# Designing a nanobody against a DUF4440 protein

The target was a DUF4440 domain-containing protein from Gammaproteobacteria.

Target sequence: MKQLSEIRSNWHNSFLRGDVEILKDIEMPSFKAVNELGIECRDARYSTINKRVSDGRWFKSSVYASDVSLDILELGDTCIITGLGEIRSKDSTIRRIFFSEIWIKINEGWKINQIHTSNANI

Starting nanobody, numbered sequentially along the chain: QVQLVESGGGLVQAGGSLRLSCAASGRTFSNDPMGWFRQAPGKEREFVAVVNWDGTSTDYAHSVKGRFTISRDNAKNTVYLQMNSLKPEDTAVYYCAVERLLSGGQAKYYWGQGTQVTVSS

Structure prediction before any mutation:
């Protein structure tokens, strides 16, 4: 079973690439993304992501995610990860994001069930 | 705070040209797609044109292809719309927009106040 940090890194990279097949493998069926536009359920957002990727209106292929700081709270088979992250391109920070993530350990490994994000100033 | 300010609108005869500009302030948008939408009286706001971060990819509404050209100057945090061969049906308020992708995959739109374009016969 992979370490949570490796699975989490794969999840972040897959989102930035818009790889919905990998996202579906890591996200619980009940997964929700919460942001200032509201609450987005897992399957409803996949068609949006696919369309934006095919239209060339998704993130640049050169960007990546990096954690500035994080705090991990383990509660049995649940991990809550809270922190500040960045989306970067080369040596530049494009965005800073406060986040709270809920990860659940099941027989198949770690899965993400929720992310809540808000913009942070650079 | 983010502000988008359009300029360059006005009255022009059919067949004429106008160049719209939109200056963004409050933050840099060099890593977000920028675009133009328009709204004629009694109609819904409709997509006109969009340009990606570095200017290498553009898309246009079918009704304006070949007549309108979108471009951007990231050093000035500005997007442009060159409108040629204008027709009366191009009459609308033109809005500058920035698309910022969020964690769910949808985009938040930042809107300008709009600039009136009137094309007379």
């Amino acid at each position: 079973m992979k370490q949570l940090s490796e699975i989490r890194s794969n999840w972040h990279n897959s989102f930035l690439r818009g790889d919905v097949e990998i996202l579906k493998d890591i996200e619980m069926p009940s997964f929700k993304a919460v942001n200032e536009l509201g609450i987005e359920c897992r399957d409803a957002r996949y068609s949006t992501i696919n369309k934006r990727v095919s239209d060339g209106r998704w993130f640049k292929s050169s960007v990546y995610a990096s954690d500035v700081s994080l705090d991990i709270l383990e509660l049995g088979d649940t991990c809550i990860i809270t922190g500040l992250g960045e989306i970067r391109s080369k040596d530049s920070t494009i965005r800073r994001i406060f986040f709270s993530e809920i990860w659940i350990k099941i027989n198949e490994g770690w899965k993400i069930n929720q992310i809540h994000t808000s913009n942070a100033n650079i | 705070q983010v502000q988008l300010v359009e300029s360059g609108g006005g009255l022009v005869q059919a067949g004429g040209s106008l160049r719209l500009s939109c200056a963004a302030s409050g933050r840099t948008f060099s890593n977000d797609p920028m675009g133009w939408f328009r709204q004629a009286p009694g109609k819904e706001r409709e997509f006109v044109a969009v340009v990606n971060w570095d200017g290498t990819s553009t898309d246009y509404a079918h009704s304006v292809k070949g007549r309108f050209t979108i471009s951007r100057d990231n050093a000035k945090n500005t997007v442009y719309l060159q409108m040629n061969s204008l027709k009366p049906e191009d009459t609308a308020v033109y809005y500058c927009a920035v698309e910022r992708l969020l964690s769910g995959g949808q985009a938040k739109y930042y809107w300008g106040q709009g600039t009136q374009v009137t094309v007379s016969s």

All structures and effects on binding were computed, not measured.

## 1. G105P and Y110D

In the binder's CDR3 loop, Gly105 grazed target Glu40, Thr48, Ile49, Arg52 and Trp58, while Tyr110 brushed target Asn119. Together, G105P and Y110D gave a large predicted loss, and the starting design remained the reference. No reliable binding mode emerged. Proline may have distorted the loop, but the new aspartate could also have contributed.

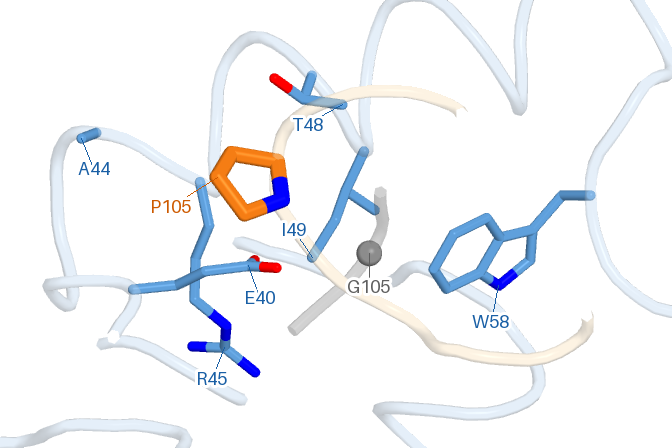
G105P overlaid on the earlier pose, with the old residue gray, the new one orange, and target residues including Glu40, Ile49 and Trp58 blue. Only one of the repeated predictions is pictured each time, with dashes for its possible hydrogen bonds; the discussion ignores those that don't recur across predictions.

## 2. P33N

Binder Pro33, in CDR1, had no lasting contact with the target. P33N was favored by the calculation and became the reference. Asn33 rested against target Arg57 and hydrogen-bonded to its backbone. An amide can donate a hydrogen bond where proline cannot, which probably explained the gain.

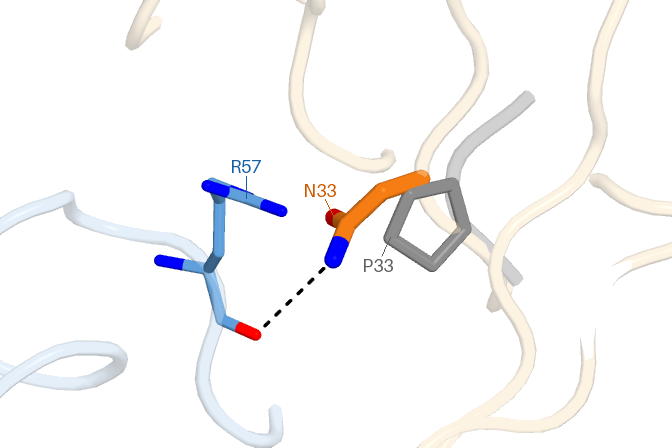
P33N beside target Arg57.

## 3. L101I and Q106A

In CDR3, Leu101 lay against target Arg52, Trp58 and Phe59, its backbone bonded to target Arg95. Binder Gln106 touched target Glu40 and hydrogen-bonded to Asn35. The predicted effect of L101I with Q106A was positive, and both were kept.

Ile101 retained all but the Arg52 contact, and Ala106 formed a backbone hydrogen bond to target Glu40. Binder Lys108 also gained a salt bridge to target Glu36. The more compact side chains may have let the loop settle better, though neither change was tested alone.

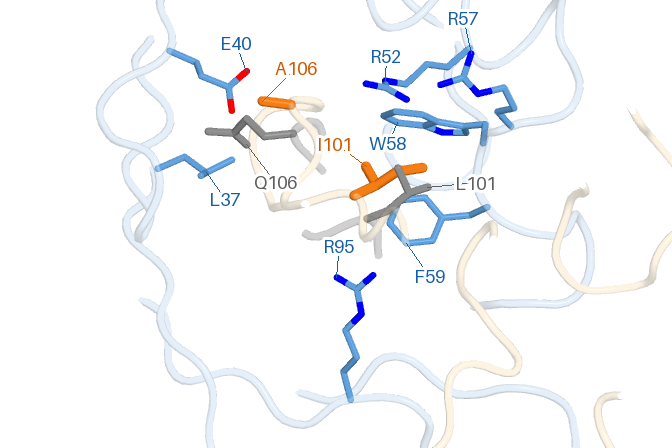
L101I and Q106A with target Glu40, Trp58, Phe59 and Arg95.

## 4. D54N and G104I

Asp54 in CDR2 had no steady partner, while the backbone of CDR3 Gly104 hydrogen-bonded to target Arg45. The calculation strongly disfavored D54N with G104I, and the reference stood. The variant could not be placed with confidence. Isoleucine plausibly crowded a tight spot suited to glycine, although D54N may have shared the blame.

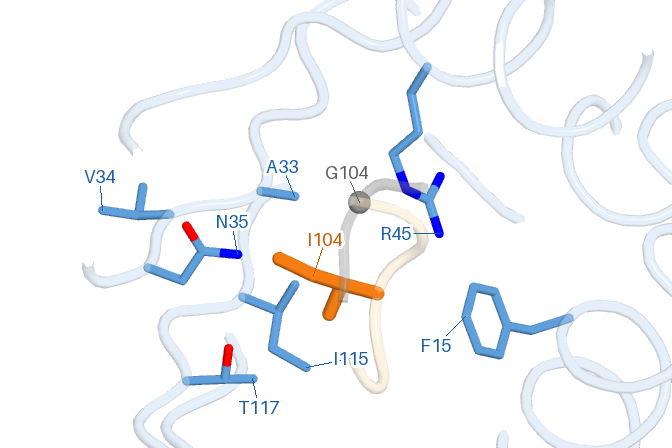
G104I near target Phe15, Asn35, Arg45 and Ile115.

## 5. E99S and A106Y

CDR3 Glu99 formed salt bridges with target Arg52 and Arg57, and binder Ala106 sat against target Glu40. A large predicted loss followed E99S and A106Y, so both were dropped. No dependable complex was modelled. Serine lacks the charge to pair with the arginines, and tyrosine adds considerable bulk; either could have been responsible.

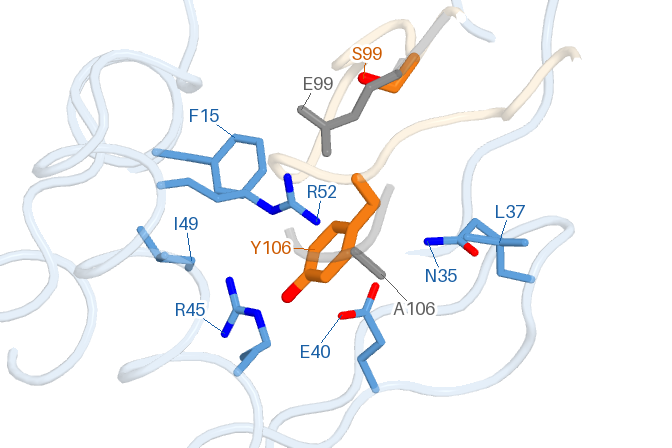
E99S and A106Y overlaid on the earlier pose, with target Leu37, Glu40 and Arg52.

## 6. S57V and E99Q

Binder Ser57, in CDR2, hydrogen-bonded to the backbone of target Asp55, while binder Glu99 held its two arginine partners. For S57V with E99Q, the predicted effect was strongly negative, leaving the reference unchanged. The binding geometry was uncertain. Glutamine keeps roughly the shape of glutamate, suggesting that the charge mattered, but valine also removed a hydrogen-bonding hydroxyl.

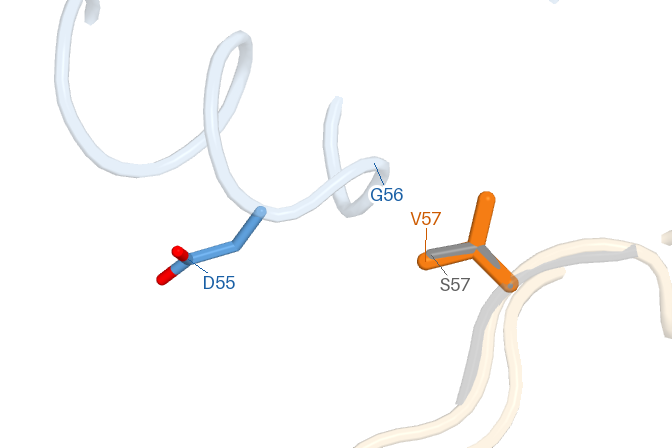
S57V overlaid on the earlier pose beside target Asp55 and Gly56.

## 7. S103D and G104L

CDR3 Ser103 hydrogen-bonded to target Asn35 and Thr117, next to the backbone bond from binder Gly104 to target Arg45. S103D with G104L was heavily disfavored by the calculation and discarded. New contacts could not be reliably assigned. A bulky replacement for Gly104 was again a plausible cause, although this pair could not separate the two changes.

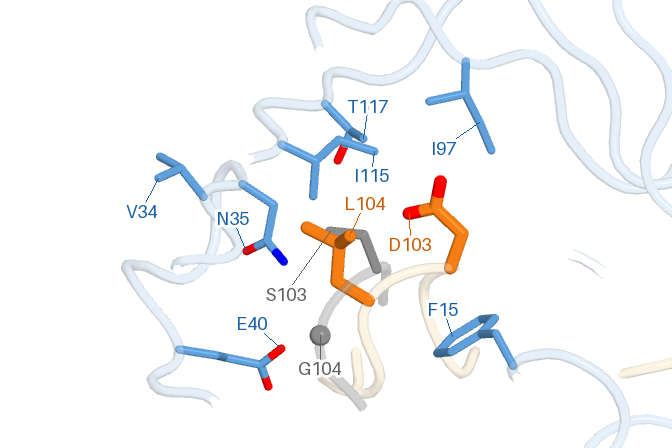
S103D and G104L among target Phe15, Asn35, Ile115 and Thr117.

## 8. N52T

Binder Asn52, in CDR2, hydrogen-bonded to the backbone of target Gly56. N52T produced a predicted loss and was not kept. Thr52 leaned on target Arg57 instead of making that bond, probably because its shorter, branched side chain could not reach as far as the amide.

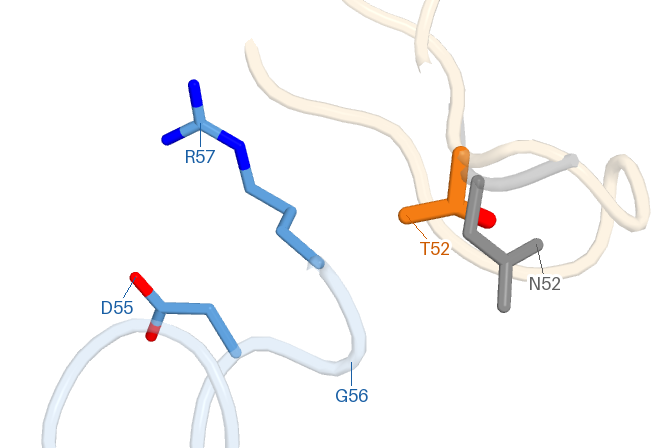
N52T beside target Asp55, Gly56 and Arg57.

## 9. S57R and K108E

Binder Ser57 bonded to the backbone of target Asp55. CDR3 Lys108 touched target Leu37 and formed a salt bridge with Glu36. S57R and K108E brought a predicted gain, making this variant the reference.

The binder's new Arg57 hydrogen-bonded to the backbones of target Ser54 and Asp55 and lay along Asp55 and Gly56. Binder Glu108 bonded to target Asn119, although it sat near the like charge of Glu36. Elsewhere, binder Asn31 gained a bond to target Ser89, and binder Asp32 lost its salt bridge to target Arg95. The added hydrogen bonds and packing apparently outweighed the lost charge pairs.

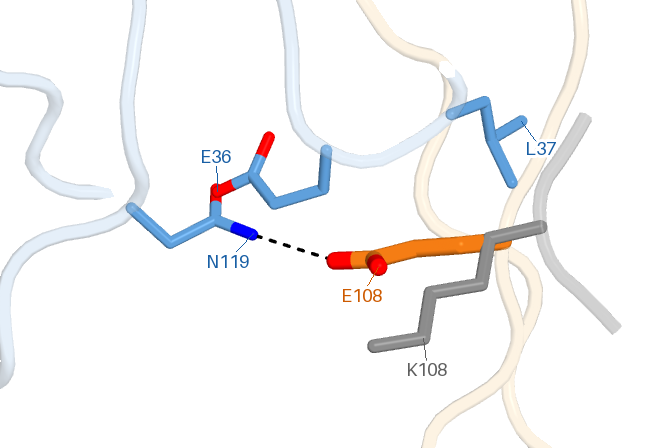
K108E with target Glu36, Leu37 and Asn119.

## 10. N33E and I101F

Binder Asn33 bonded to the backbone of target Arg57, and binder Ile101 nestled against target Trp58 and Phe59. The predicted effect of N33E with I101F was sharply negative, and neither was retained. No convincing arrangement was found. Glutamate cannot donate a hydrogen bond to a backbone carbonyl, and phenylalanine may have been too large for its site.

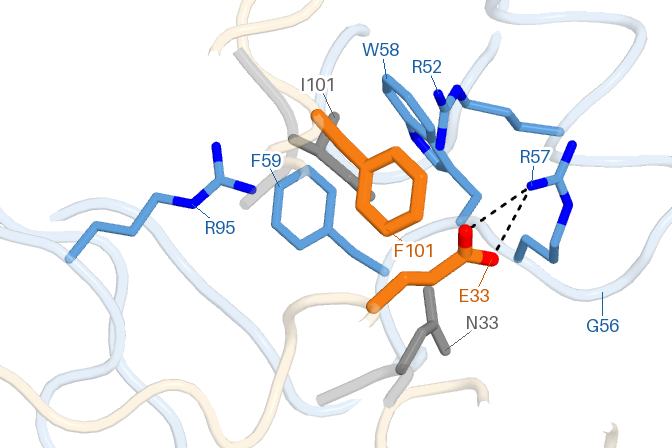
N33E and I101F near target Arg57, Trp58 and Phe59.

## 11. N33Q and R100K

N33Q lengthened the binder amide that contacted target Arg57, while R100K replaced a CDR3 arginine that only skimmed target Arg95 and Asn119. The pair was disfavored by the calculation and set aside.

Gln33 still touched target Arg57 but bonded to the backbone of Trp58, and Lys100 settled against target Arg95 and Asn119. Binder Asn52 lost its bond to target Gly56, as in variant 8, so the longer amide may have disturbed neighboring contacts.

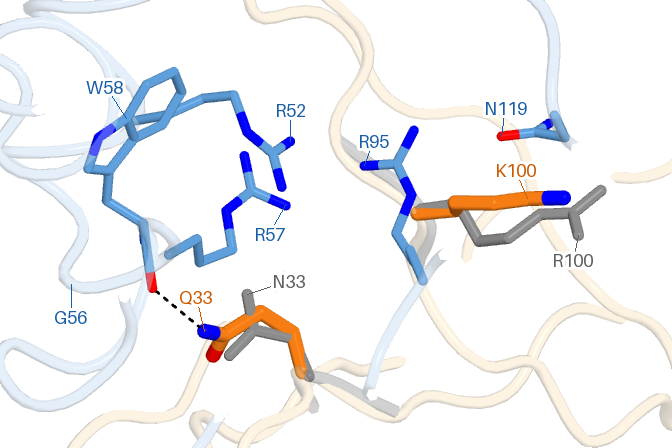
N33Q and R100K with target Arg57, Trp58, Arg95 and Asn119.

## 12. R100L and S103D

Binder Arg100 made only glancing contact with target Arg95 and Asn119. Binder Ser103 bonded to target Asn35 and Thr117 and, through its backbone, to Arg45. The calculation favored R100L with S103D, and both entered the reference.

Leu100 packed against target Arg95 and Ile122, and binder Val2 and Arg27 also closed in on Ile122. Asp103 kept the serine's hydrogen bonds while fitting against target Ala33, Ile115 and Thr117. An uncharged, hydrophobic residue at position 100 probably suited its neighbors better than arginine. Since S103D was tolerated here, G104L became the likelier culprit in variant 7.

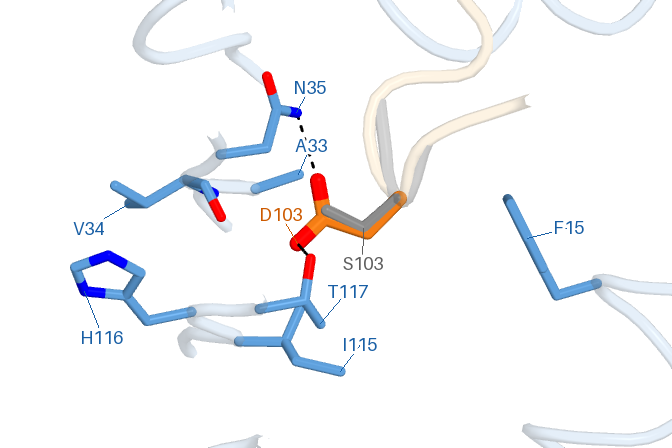
S103D among target Ala33, Asn35, Ile115 and Thr117.

## 13. I101L and E108Q

Binder Ile101 contacted target Trp58 and Phe59, while binder Glu108 bonded to target Asn119 beside the negatively charged Glu36. I101L with E108Q led to a predicted loss, so the reference held.

Leu101 added contact with target Arg52, and Gln108 kept the Asn119 bond without the repulsion. These local contacts did not explain the result. Binder Val2 and Arg27 did lose their hold on target Ile122, which may have mattered more.

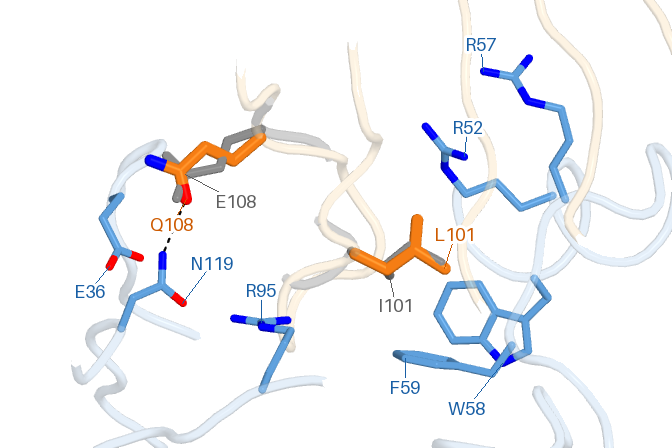
I101L and E108Q with target Glu36, Trp58, Phe59 and Asn119.

## 14. I101L and G104W

Binder Ile101 sat on target Trp58 and Phe59, and binder Gly104 now lightly touched target Ala33, Asn35, Glu40, Arg45 and Thr48. Combining I101L with G104W had a strongly negative predicted effect, and the variant was rejected.

Leu101 kept the same partners, while Trp104 reached target Trp11, His12, Phe15, Ile97 and Ile115. However, the binder shifted, and its Val2 and Arg27 left target Ile122. Making room for the indole ring probably cost more than the extra packing returned.

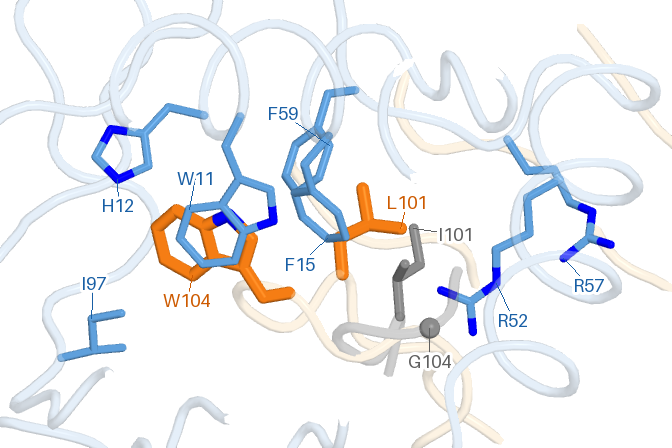
G104W and I101L near target Trp11, His12, Phe15 and Phe59, with the old binder overlaid on the new pose.

## 15. E99T and L100Y

Binder Glu99 paired with target Arg52 and Arg57, and binder Leu100 touched target Arg95 and Ile122. E99T with L100Y gave a large predicted loss and was not carried forward. No trustworthy pose resulted. Every variant lacking Glu99 had fared this way, pointing to its salt bridges, although each carried a second change.

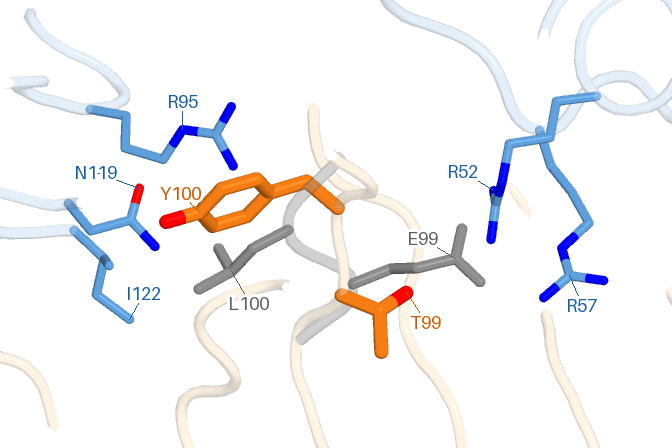
E99T and L100Y overlaid on the earlier pose, with target Arg52, Arg57, Arg95 and Ile122.

## 16. L102I and A106V

In CDR3, Leu102 rested on target Asn35 and Leu37, and Ala106 just reached target Leu37 and Thr48. L102I with A106V was strongly disfavored by the calculation, and the reference stayed.

Ile102 kept its partners and added target Arg95, Val106 pressed on target Leu37, and binder Arg27 lost target Ile122. The contacts hardly accounted for so large an effect; branching close to the backbone may have strained the loop.

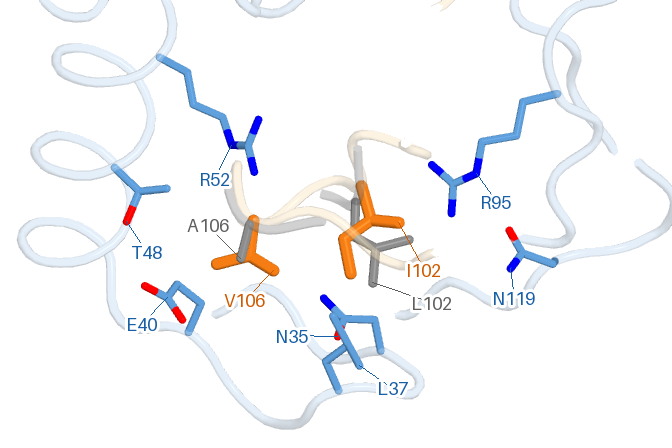
L102I and A106V near target Asn35, Leu37, Thr48 and Arg95.

## What the predictions favored

The best design was variant 12, a large predicted gain over the start. It carried P33N, S57R, R100L, L101I, S103D, Q106A and K108E.

Final sequence: QVQLVESGGGLVQAGGSLRLSCAASGRTFSNDNMGWFRQAPGKEREFVAVVNWDGTRTDYAHSVKGRFTISRDNAKNTVYLQMNSLKPEDTAVYYCAVELILDGGAAEYYWGQGTQVTVSS

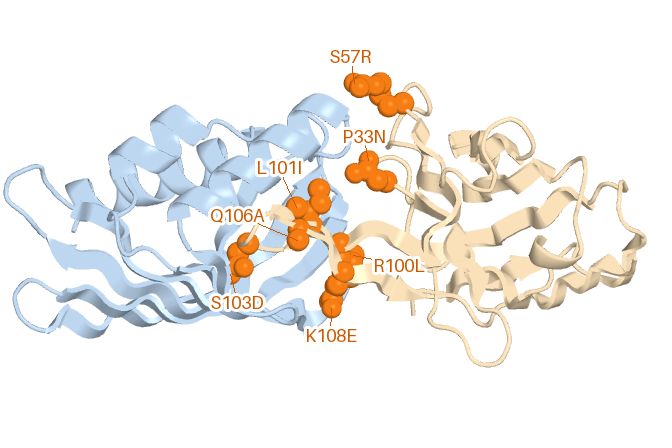
The final complex, with the target pale blue, the binder pale orange and side chains differing from the start as orange spheres.

CDR3 carried much of the modelled interface. The predictions favored glutamate at binder position 99 to meet target Arg52 and Arg57, followed by aliphatic side chains: Leu100 against target Arg95 and Ile122, Ile101 against Trp58 and Phe59, and Leu102 against Asn35 and Leu37. Binder position 103 suited a short hydrogen-bonding residue facing target Asn35 and Thr117. Binder Glu108 reached target Asn119 and was tolerated despite a nearby negative charge.

In CDR1 and CDR2, the predictions favored hydrogen-bond donors that reached the target backbone between Ser54 and Arg57. Binder Asn33 and Asn52 were each supported by a single change, and binder Arg57 by a paired one.

The changes to avoid, all inferred from paired variants, were removing the charge of binder Glu99, enlarging or stiffening Gly104, Gly105 or Ala106, and loosening the hold on target Ile122.